# Designing a minibinder for KhpB

The target is the RNA-binding protein KhpB from Desulfonatronum.

Target sequence: MSEPKEFQSKSVDDAIEEACSFFSCVRDELEITIVEGGSAGIFGLVGVKKARIKAQPRVRLSELETMIRAVTERITAAIVDNPRVVVEHQSDLIKATIKSSDDMDRLLGRDGQVLGAVEYVVNRIVARRWPSAVRIMLDADGFRERQDQELSALAVTLAEKAKSTQSPQSTKPLPSYQRRIVHMALQTVMDIQTKSKGDGPLKRVLIIAKAPPSQDDAKAESLPQQDS

Starting binder sequence: MKKEKLEKVEKEFQKRISAAVKELEGKNKDNAEEYKKLEKEMNLLFNAFLDKHKGNFTSESAKSVLKFLEDMLELLEEMLEPKEKK

This is the structural model for those sequences.
């Protein structure tokens, strides 16, 4: 049985909004217990106590998990034998992991497009049946971790291309967590700047080569002007 | 032939799904792109299902295909029902 989850932020209102995002519901749908209201620092010292709350949906979490499990198992049973779905809440989405003793190739085929199709349909069905907004991510056989690794490798490739061509490169529109993966992958790559572009939950990451180091010889840049 | 049966079932599925999607588009043209994406994703699922039966299409396979089609059509019909806010 899941317990209320604790949220911490600079204010109670901010902590409640964080909880609403986590559970994919509005404030009126949460059962909230204020643990600590927060306090200002003393004489400008850092380390003031942040607001802390405990929150859970008024609608039982087990009902949502049961719905997601049932819908996901029903759809995937056509593709793999005896699917079993494990549901867990993460910070801003619900992760449903599909397990089967069968080979997962049919589900993970077309570079995860089949898994993505299941995910899309499951989200549409749950959105129809559930009163609050819910974001569900499906995973199977560690596919999401491998996808993250491939995205990191692609980011490095795009960064090298941006340097060699001196032209901006761009990812496809990505959700926030994938954009974070790109930014993290490029933190150690020299002479690269990254910038998210677009509106809404899916944004591209622009990968831009920084200007060459202060022209090795700034004087050389001036020299062409000295000819005759 | 087993291959010909699968092709007929695939065409029937696509026909039924396309018809349901067109009905949704007619009721709410502002969401046409969303319904078109739904059709695409359902066809991907169906193709993955057909791959499961590619090697041996039996009477049990035919029953499974019909159940899958019925399940998908039920889901589409659920989406057709009004749930609109006023």
């Amino acid at each position: 049985m899941s317990e209320p989850k604790e949220f911490q932020s600079k204010s109670v209102d901010d902590a409640i909004e964080e909880a609403c995002s986590f559970f994919s519901c509005v404030r009126d749908e949460l059962e909230i217990t204020i643990v600590e209201g927060g306090s200002a620092g003393i004489f400008g010292l850092v380390g003031v106590k942040k607001a802390r709350i405990k929150a859970q949906p008024r609608v039982r979490l087990s009902e949502l998990e049961t719905m997601i499990r049932a819908v996901t198992e029903r759809i995937t049973a056509a593709i793999v034998d005896n699917p079993r779905v494990v549901v867990e809440h993460q910070s801003d989405l619900i992760k449903a992991t599909i397990k089967s003793s069968d080979d997962m190739d049919r589900l993970l085929g077309r570079d995860g497009q089949v898994l993505g199709a299941v995910e899309y349909v499951v989200n549409r069905i749950v959105a129809r049946r559930w009163p609050s907004a819910v974001r569900i991510m499906l995973d199977a056989d560690g596919f999401r971790e491998r996808q993250d690794q491939e995205l990191s490798a692609l980011a490095v490739t795009l960064a090298e291309k941006a340097k060699s061509t001196q032209s901006p490169q761009s990812t496809k529109p990505l959700p926030s967590y994938q954009r974070r993966i790109v930014h993290m992958a490029l933190q150690t790559v020299m002479d690269i700047q990254t910038k998210s572009k677009g509106d809404g939950p899916l944004k591209r990451v622009l990968i831009i080569a920084k200007a060459p180091p202060s022209q090795d010889d700034a004087k050389a840049e001036s020299l062409p002007q000295q000819d005759s | 032939m087993k291959k010909e049966k699968l092709e007929k079932v695939e065409k029937e599925f696509q026909k039924r799904i396309s018809a349901a999607v067109k009905e949704l588009e007619g009721k709410n043209k502002d969401n046409a792109e969303e319904y078109k994406k739904l059709e695409k994703e359902m066809n991907l699922l169906f193709n993955a299902f057909l791959d499961k039966h590619k090697g041996n299409f039996t009477s049990e396979s035919a029953k499974s295909v019909l159940k899958f089609l019925e399940d998908m059509l039920e889901l589409l019909e659920e989406m057709l029902e009004p749930k609109e806010k006023k």

All structures and effects on binding described here are computational predictions, not laboratory measurements.

## Contacts along binder helices 2 and 3

Problem: The parent sequence, meaning the best design so far, is initially the starting binder. Does it lose or gain affinity with E to Y at position 41, K to Y at position 52 and E to Q at position 81?

Solution: It loses a great deal of predicted affinity. In the parent sequence, binder E41 rests against target A117 and Y120, and binder E81 makes a backbone hydrogen bond to target R128. Binder K52 forms a salt bridge with target D81, which tyrosine cannot replace. That may matter, but the variant cannot be placed reliably on the target, so the cause is uncertain.

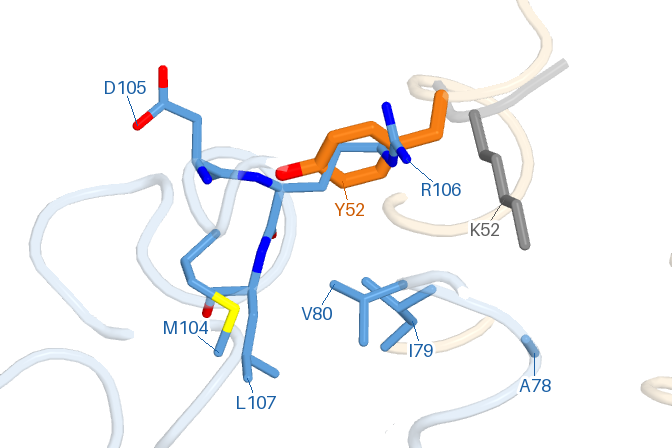
K to Y at position 52, overlaid on the parent pose near target A78, I79 and R106, with the old side chain gray, the new one orange and target residues blue. Here and below, any dashes link polar atoms that lie close in one sampled model; the text follows the consensus of the predictions, so the two can differ.

Problem: Does the binder bind better with K to F at position 52, D to R at position 71 and E to D at position 74?

Solution: No, it is predicted to bind far worse, again without a reliable pose. In the parent sequence, D71 and E74 of helix 3 both pair with target R74. Arginine at 71 could repel that residue, and phenylalanine at 52 has no charge for target D81, but neither effect is isolated.

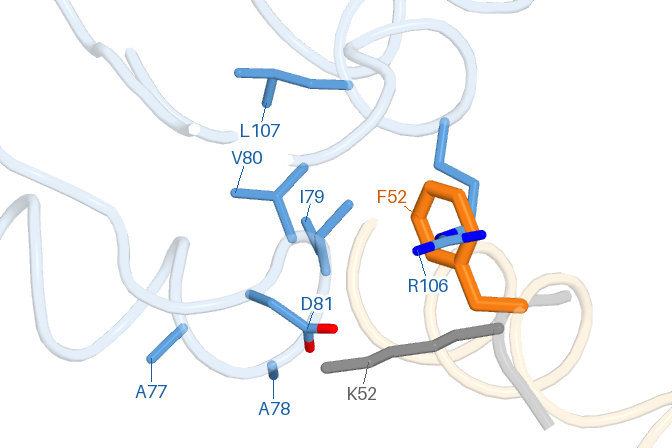
K to F at position 52, overlaid on the parent pose near target A77, D81 and R106.

Problem: What happens to affinity with M to L at position 42?

Solution: Predicted affinity holds steady, and the parent sequence stays. Either side chain at this helix 2 position only grazes target V121, so the exchange probably buries little new surface.

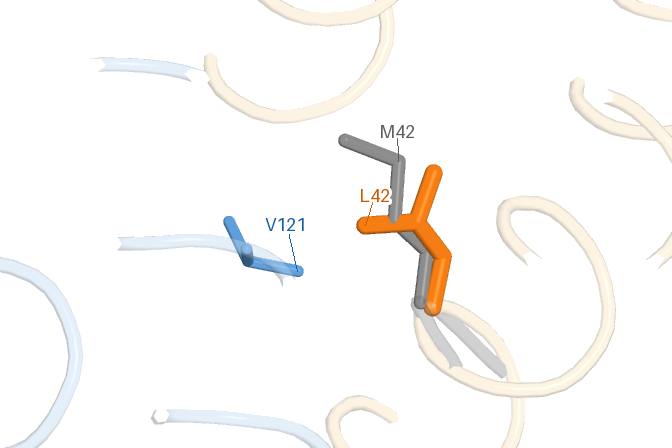
M to L at position 42, beside target V121.

Problem: Should a variant with K to R at position 37 and D to L at position 71 bind worse than the parent sequence?

Solution: No, it is expected to bind about the same, and is not kept. Binder R37 lies against target Y120 as lysine does. Binder L71 still touches target R74 but gives up the salt bridge, suggesting that this charge pair is dispensable.

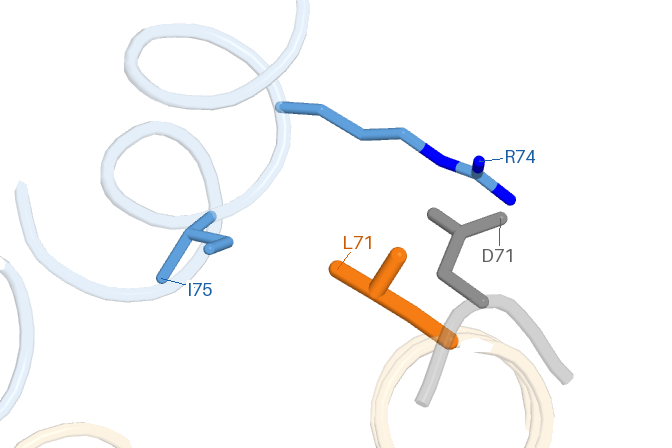
D to L at position 71, with target R74 and I75.

## Around the target's arginines

Problem: Is affinity lost or gained with F to Y at position 49 and E to A at position 78?

Solution: The model predicts a loss, so both are dropped. Binder Y49 preserves the contact with target A78. The alanine on helix 3 keeps a backbone hydrogen bond to target R128 but loses the packing and salt bridge with target R129. That loss, with nothing gained in return, may contribute.

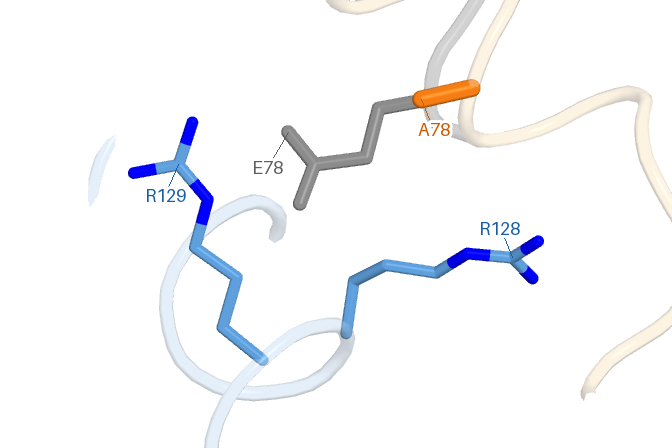
E to A at position 78, with target R128 and R129.

Problem: Does the binder bind better with E to K at position 81?

Solution: No, predicted binding is about the same, and the parent sequence stands. This loop residue hydrogen bonds to target R128 through its backbone in both designs, which probably explains why it tolerates a charge reversal.

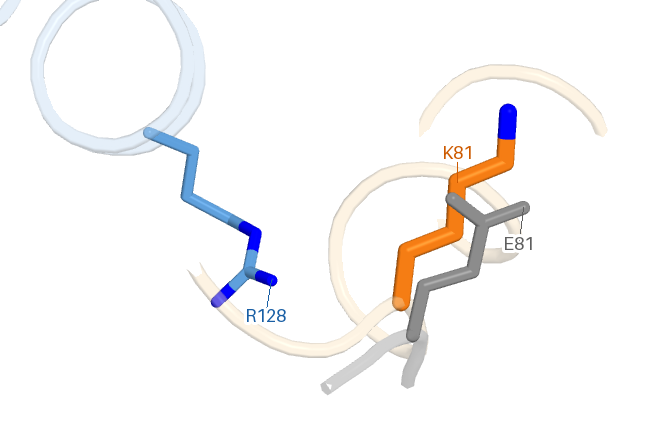
E to K at position 81, beside target R128.

Problem: How does affinity respond to E to R at position 34 and L to A at position 44?

Solution: Computed affinity falls, and the variant is set aside. Binder R34 replaces a salt bridge to target R124 with a nearby like charge, while the small A44 scarcely reaches target A117. Either helix 2 change could outweigh a new salt bridge between binder D51 and target R110.

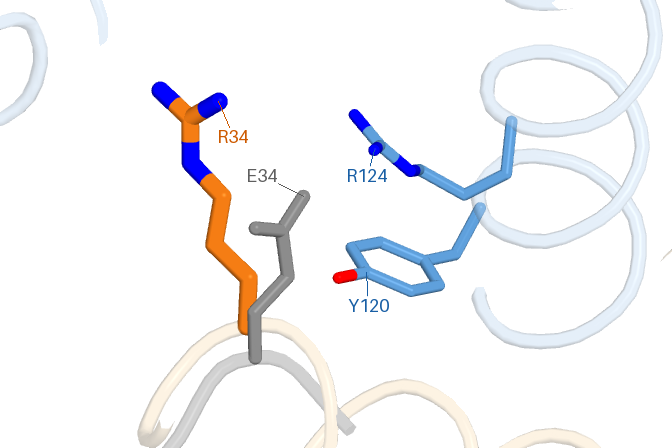
E to R at position 34, with target Y120 and R124.

Problem: Should we expect weaker binding from K to M at position 37, F to W at position 68 and E to D at position 74?

Solution: Yes, modelled binding is worse, so none is kept. Binder M37 and W68 retain contact with target Y120 and A78, respectively, but the shorter binder D74 loses the salt bridge to target R74. The acid's reduced reach and tryptophan's bulk are both possible causes.

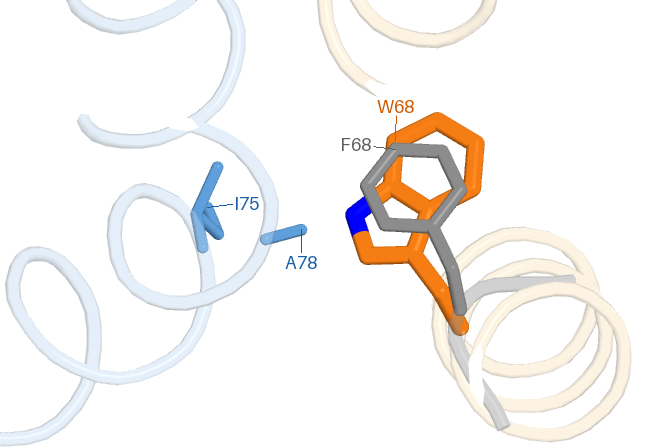
F to W at position 68, with target I75 and A78.

## The hydrophobic patch and its rim

Problem: Does the binder lose or gain affinity with K to R at position 37, L to I at position 44 and K to R at position 52?

Solution: It gains predicted affinity, and this variant becomes the parent sequence. Binder I44 reaches target Q113 and V114 as well as A117. Binder R52 keeps the salt bridge to target D81, hydrogen bonds to the backbone of both A77 and A78, and adds packing against A78 and V80, despite the nearby positive charge of target R106. Arginine's broad tip offers more hydrogen bond donors than lysine's. Binder R37 simply stays on target Y120, so positions 44 and 52 are the likelier contributors.

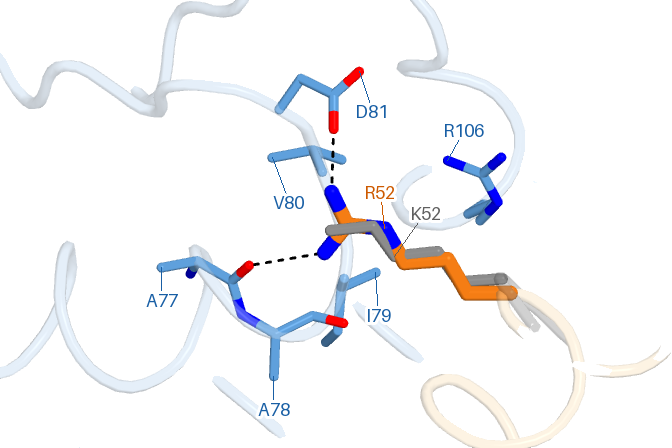
K to R at position 52, with target A77, A78, V80, D81 and R106.

Problem: Is binding better with R to M at position 37 and M to G at position 79?

Solution: No, it is predicted to be about the same, and neither is adopted. Binder M37 still meets target Y120, while glycine gives up M79's contacts with target V121, R124 and I125. Other contacts shift, and new packing of binder M72 against target V121 may compensate.

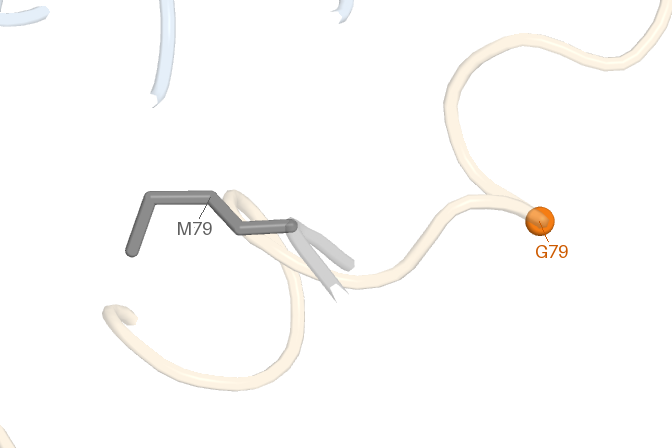
M to G at position 79, with the old binder overlaid on the new pose and no target residue near enough to draw.

Problem: What happens to affinity with L to I at position 45 and E to S at position 78?

Solution: Predicted affinity rises, and both substitutions join the parent sequence. Binder I45 adds target I75 to its contacts with A117, V118 and V121, and binder L38 now touches target R124. Like alanine earlier, binder S78 keeps the backbone bond to target R128 and loses R129. A closer hydrophobic fit of the branched isoleucine may offset that loss, though neither substitution is tested alone.

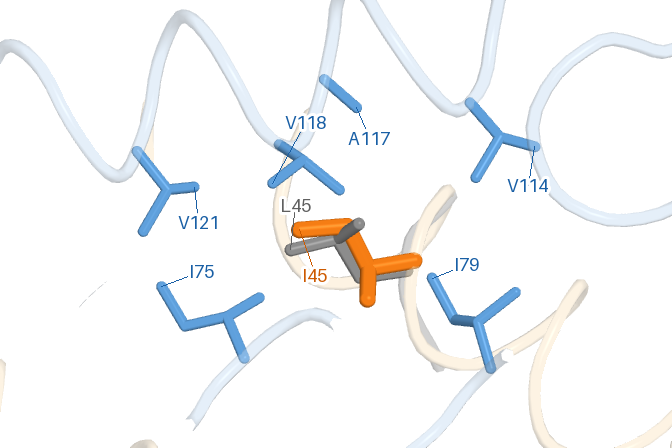
L to I at position 45, among target I75, A117, V118 and V121.

Problem: Should D to L at position 71 make this parent sequence bind worse?

Solution: No, it is expected to bind better, and the leucine is carried forward. Binder L71 trades the salt bridge with target R74 for wider packing across R74, I75 and I125. Nearby, binder K67 and S78 gain hydrogen bonds to target R74 and R128, respectively, and binder E74 pairs with target R129. In the earlier variant, leucine packs against R74 alone, so its value seems to depend on whether the surrounding sequence lets it reach the two isoleucines.

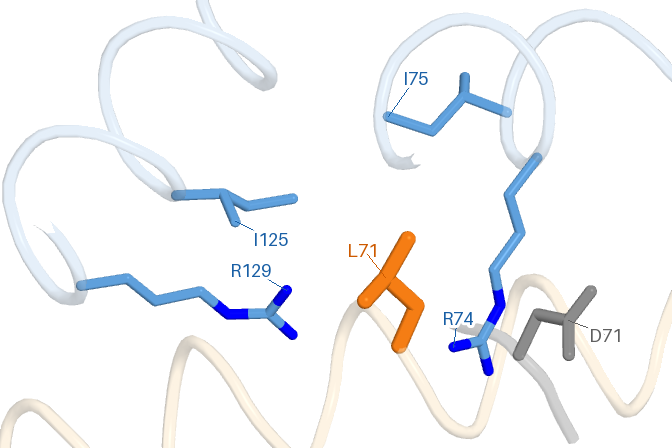
D to L at position 71, with target R74, I75, I125 and R129.

## The binding face of helix 2

Problem: Does F to Y at position 49 bring a loss or a gain in affinity?

Solution: Neither is predicted, so phenylalanine stays. Both rings lean on target A78, and the hydroxyl adds no evident contact. This hints that alanine at binder position 78 accounts for the earlier paired loss, although the parent sequence differs.

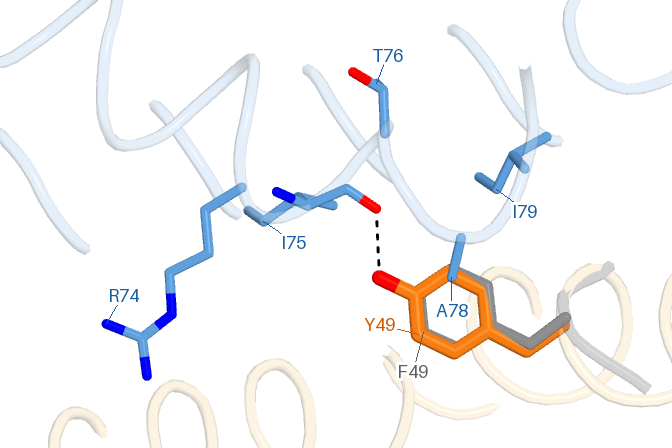
F to Y at position 49, near target I75, A78 and I79.

Problem: Does the binder bind better with R to Y at position 37, L to V at position 38 and F to Q at position 49?

Solution: No, computed binding is about the same, and the parent sequence is unchanged. Binder Y37 and V38 both touch target Y120, but the shorter valine loses target R124. Binder Q49 and H53 gain hydrogen bonds to the target backbone at I75 and A78, respectively. These changes may cancel out.

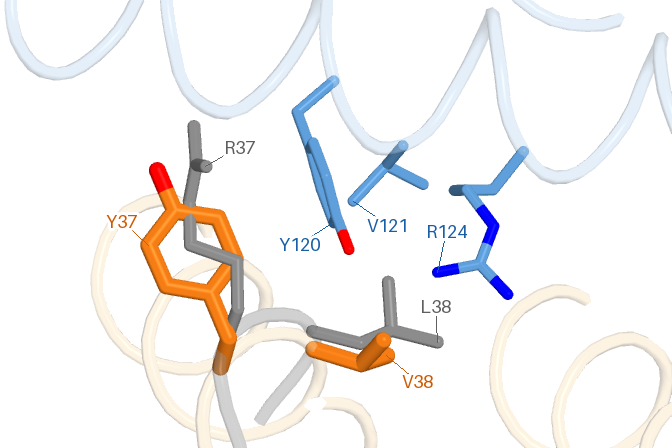
L to V at position 38 and R to Y at position 37, with target Y120, V121 and R124.

Problem: What becomes of affinity with E to Q at position 34, R to L at position 37 and A to L at position 48?

Solution: Predicted affinity falls sharply, and the variant is discarded. Neutral binder Q34 loses the salt bridge to target R124. Binder L48 keeps target V114 but loses I79, perhaps because it is too large for alanine's space. Binder L37 remains on target Y120 and seems the least likely cause.

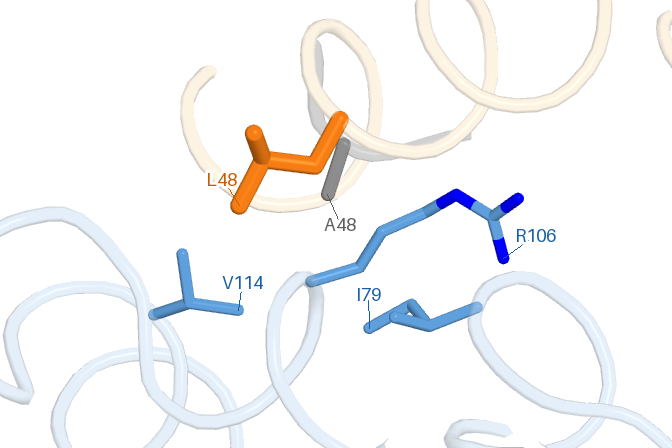
A to L at position 48, with target I79, R106 and V114.

Problem: Should a variant with F to Y at position 49 and R to E at position 52 bind worse?

Solution: Yes, it is predicted to bind far worse, and is not kept. Binder E52 pairs with target R106, and binder D51 with target R110, but the salt bridge to target D81 and the hydrogen bonds to the A77 and A78 backbone vanish. Glutamate cannot donate those bonds and shares D81's charge. Binder K67 and S78 also lose hydrogen bonds. Since Y49 alone makes little difference to this parent sequence, position 52 is the likely cause.

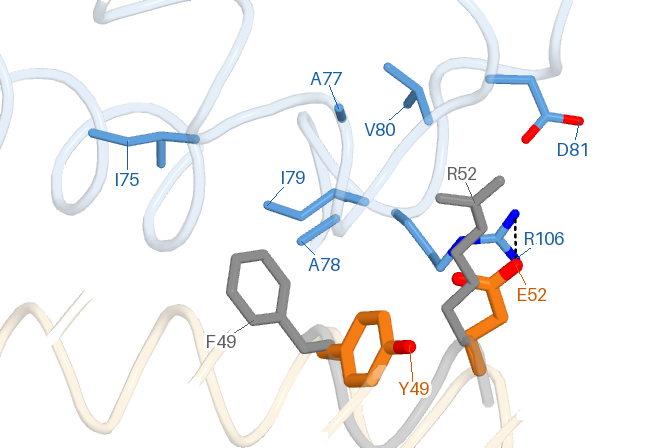
R to E at position 52 and F to Y at position 49, with target A77, A78, D81 and R106.

## The whole interface

The best design carries R37, I44, I45, R52, L71 and S78. It has a confidently modelled interface and is predicted to bind far better than the starting binder.

Final binder sequence: MKKEKLEKVEKEFQKRISAAVKELEGKNKDNAEEYKRLEKEMNIIFNAFLDRHKGNFTSESAKSVLKFLELMLELLESMLEPKEKK

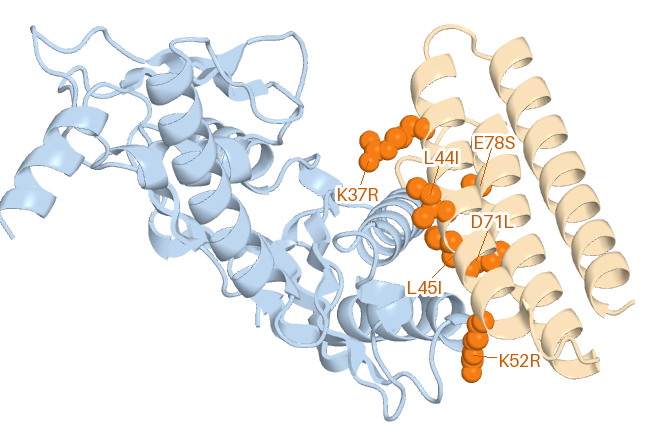
The final complex, with the target pale blue, the binder pale orange and side chains that differ from the start as orange spheres.

The predictions favor branched hydrophobic side chains at binder positions 44, 45 and 71, which together cover target I75, V114, A117, V118, V121 and I125. Of these, only the benefit of L71 is shown by a single substitution. Around that patch, they favor arginine at binder position 52, facing target D81 and the backbone of A77 and A78, and probably an acid at binder position 34, facing target R124.

Binder positions 37, 42, 49, 79 and 81 appear more forgiving. The predictions argue most clearly against an acid at position 52. With less certainty, because the substitutions come in groups, they also discourage aromatic rings at 52, removing the negative charge at 34, added bulk at 48 or 68, a shorter acid at 74, and alanine at 44 or 78.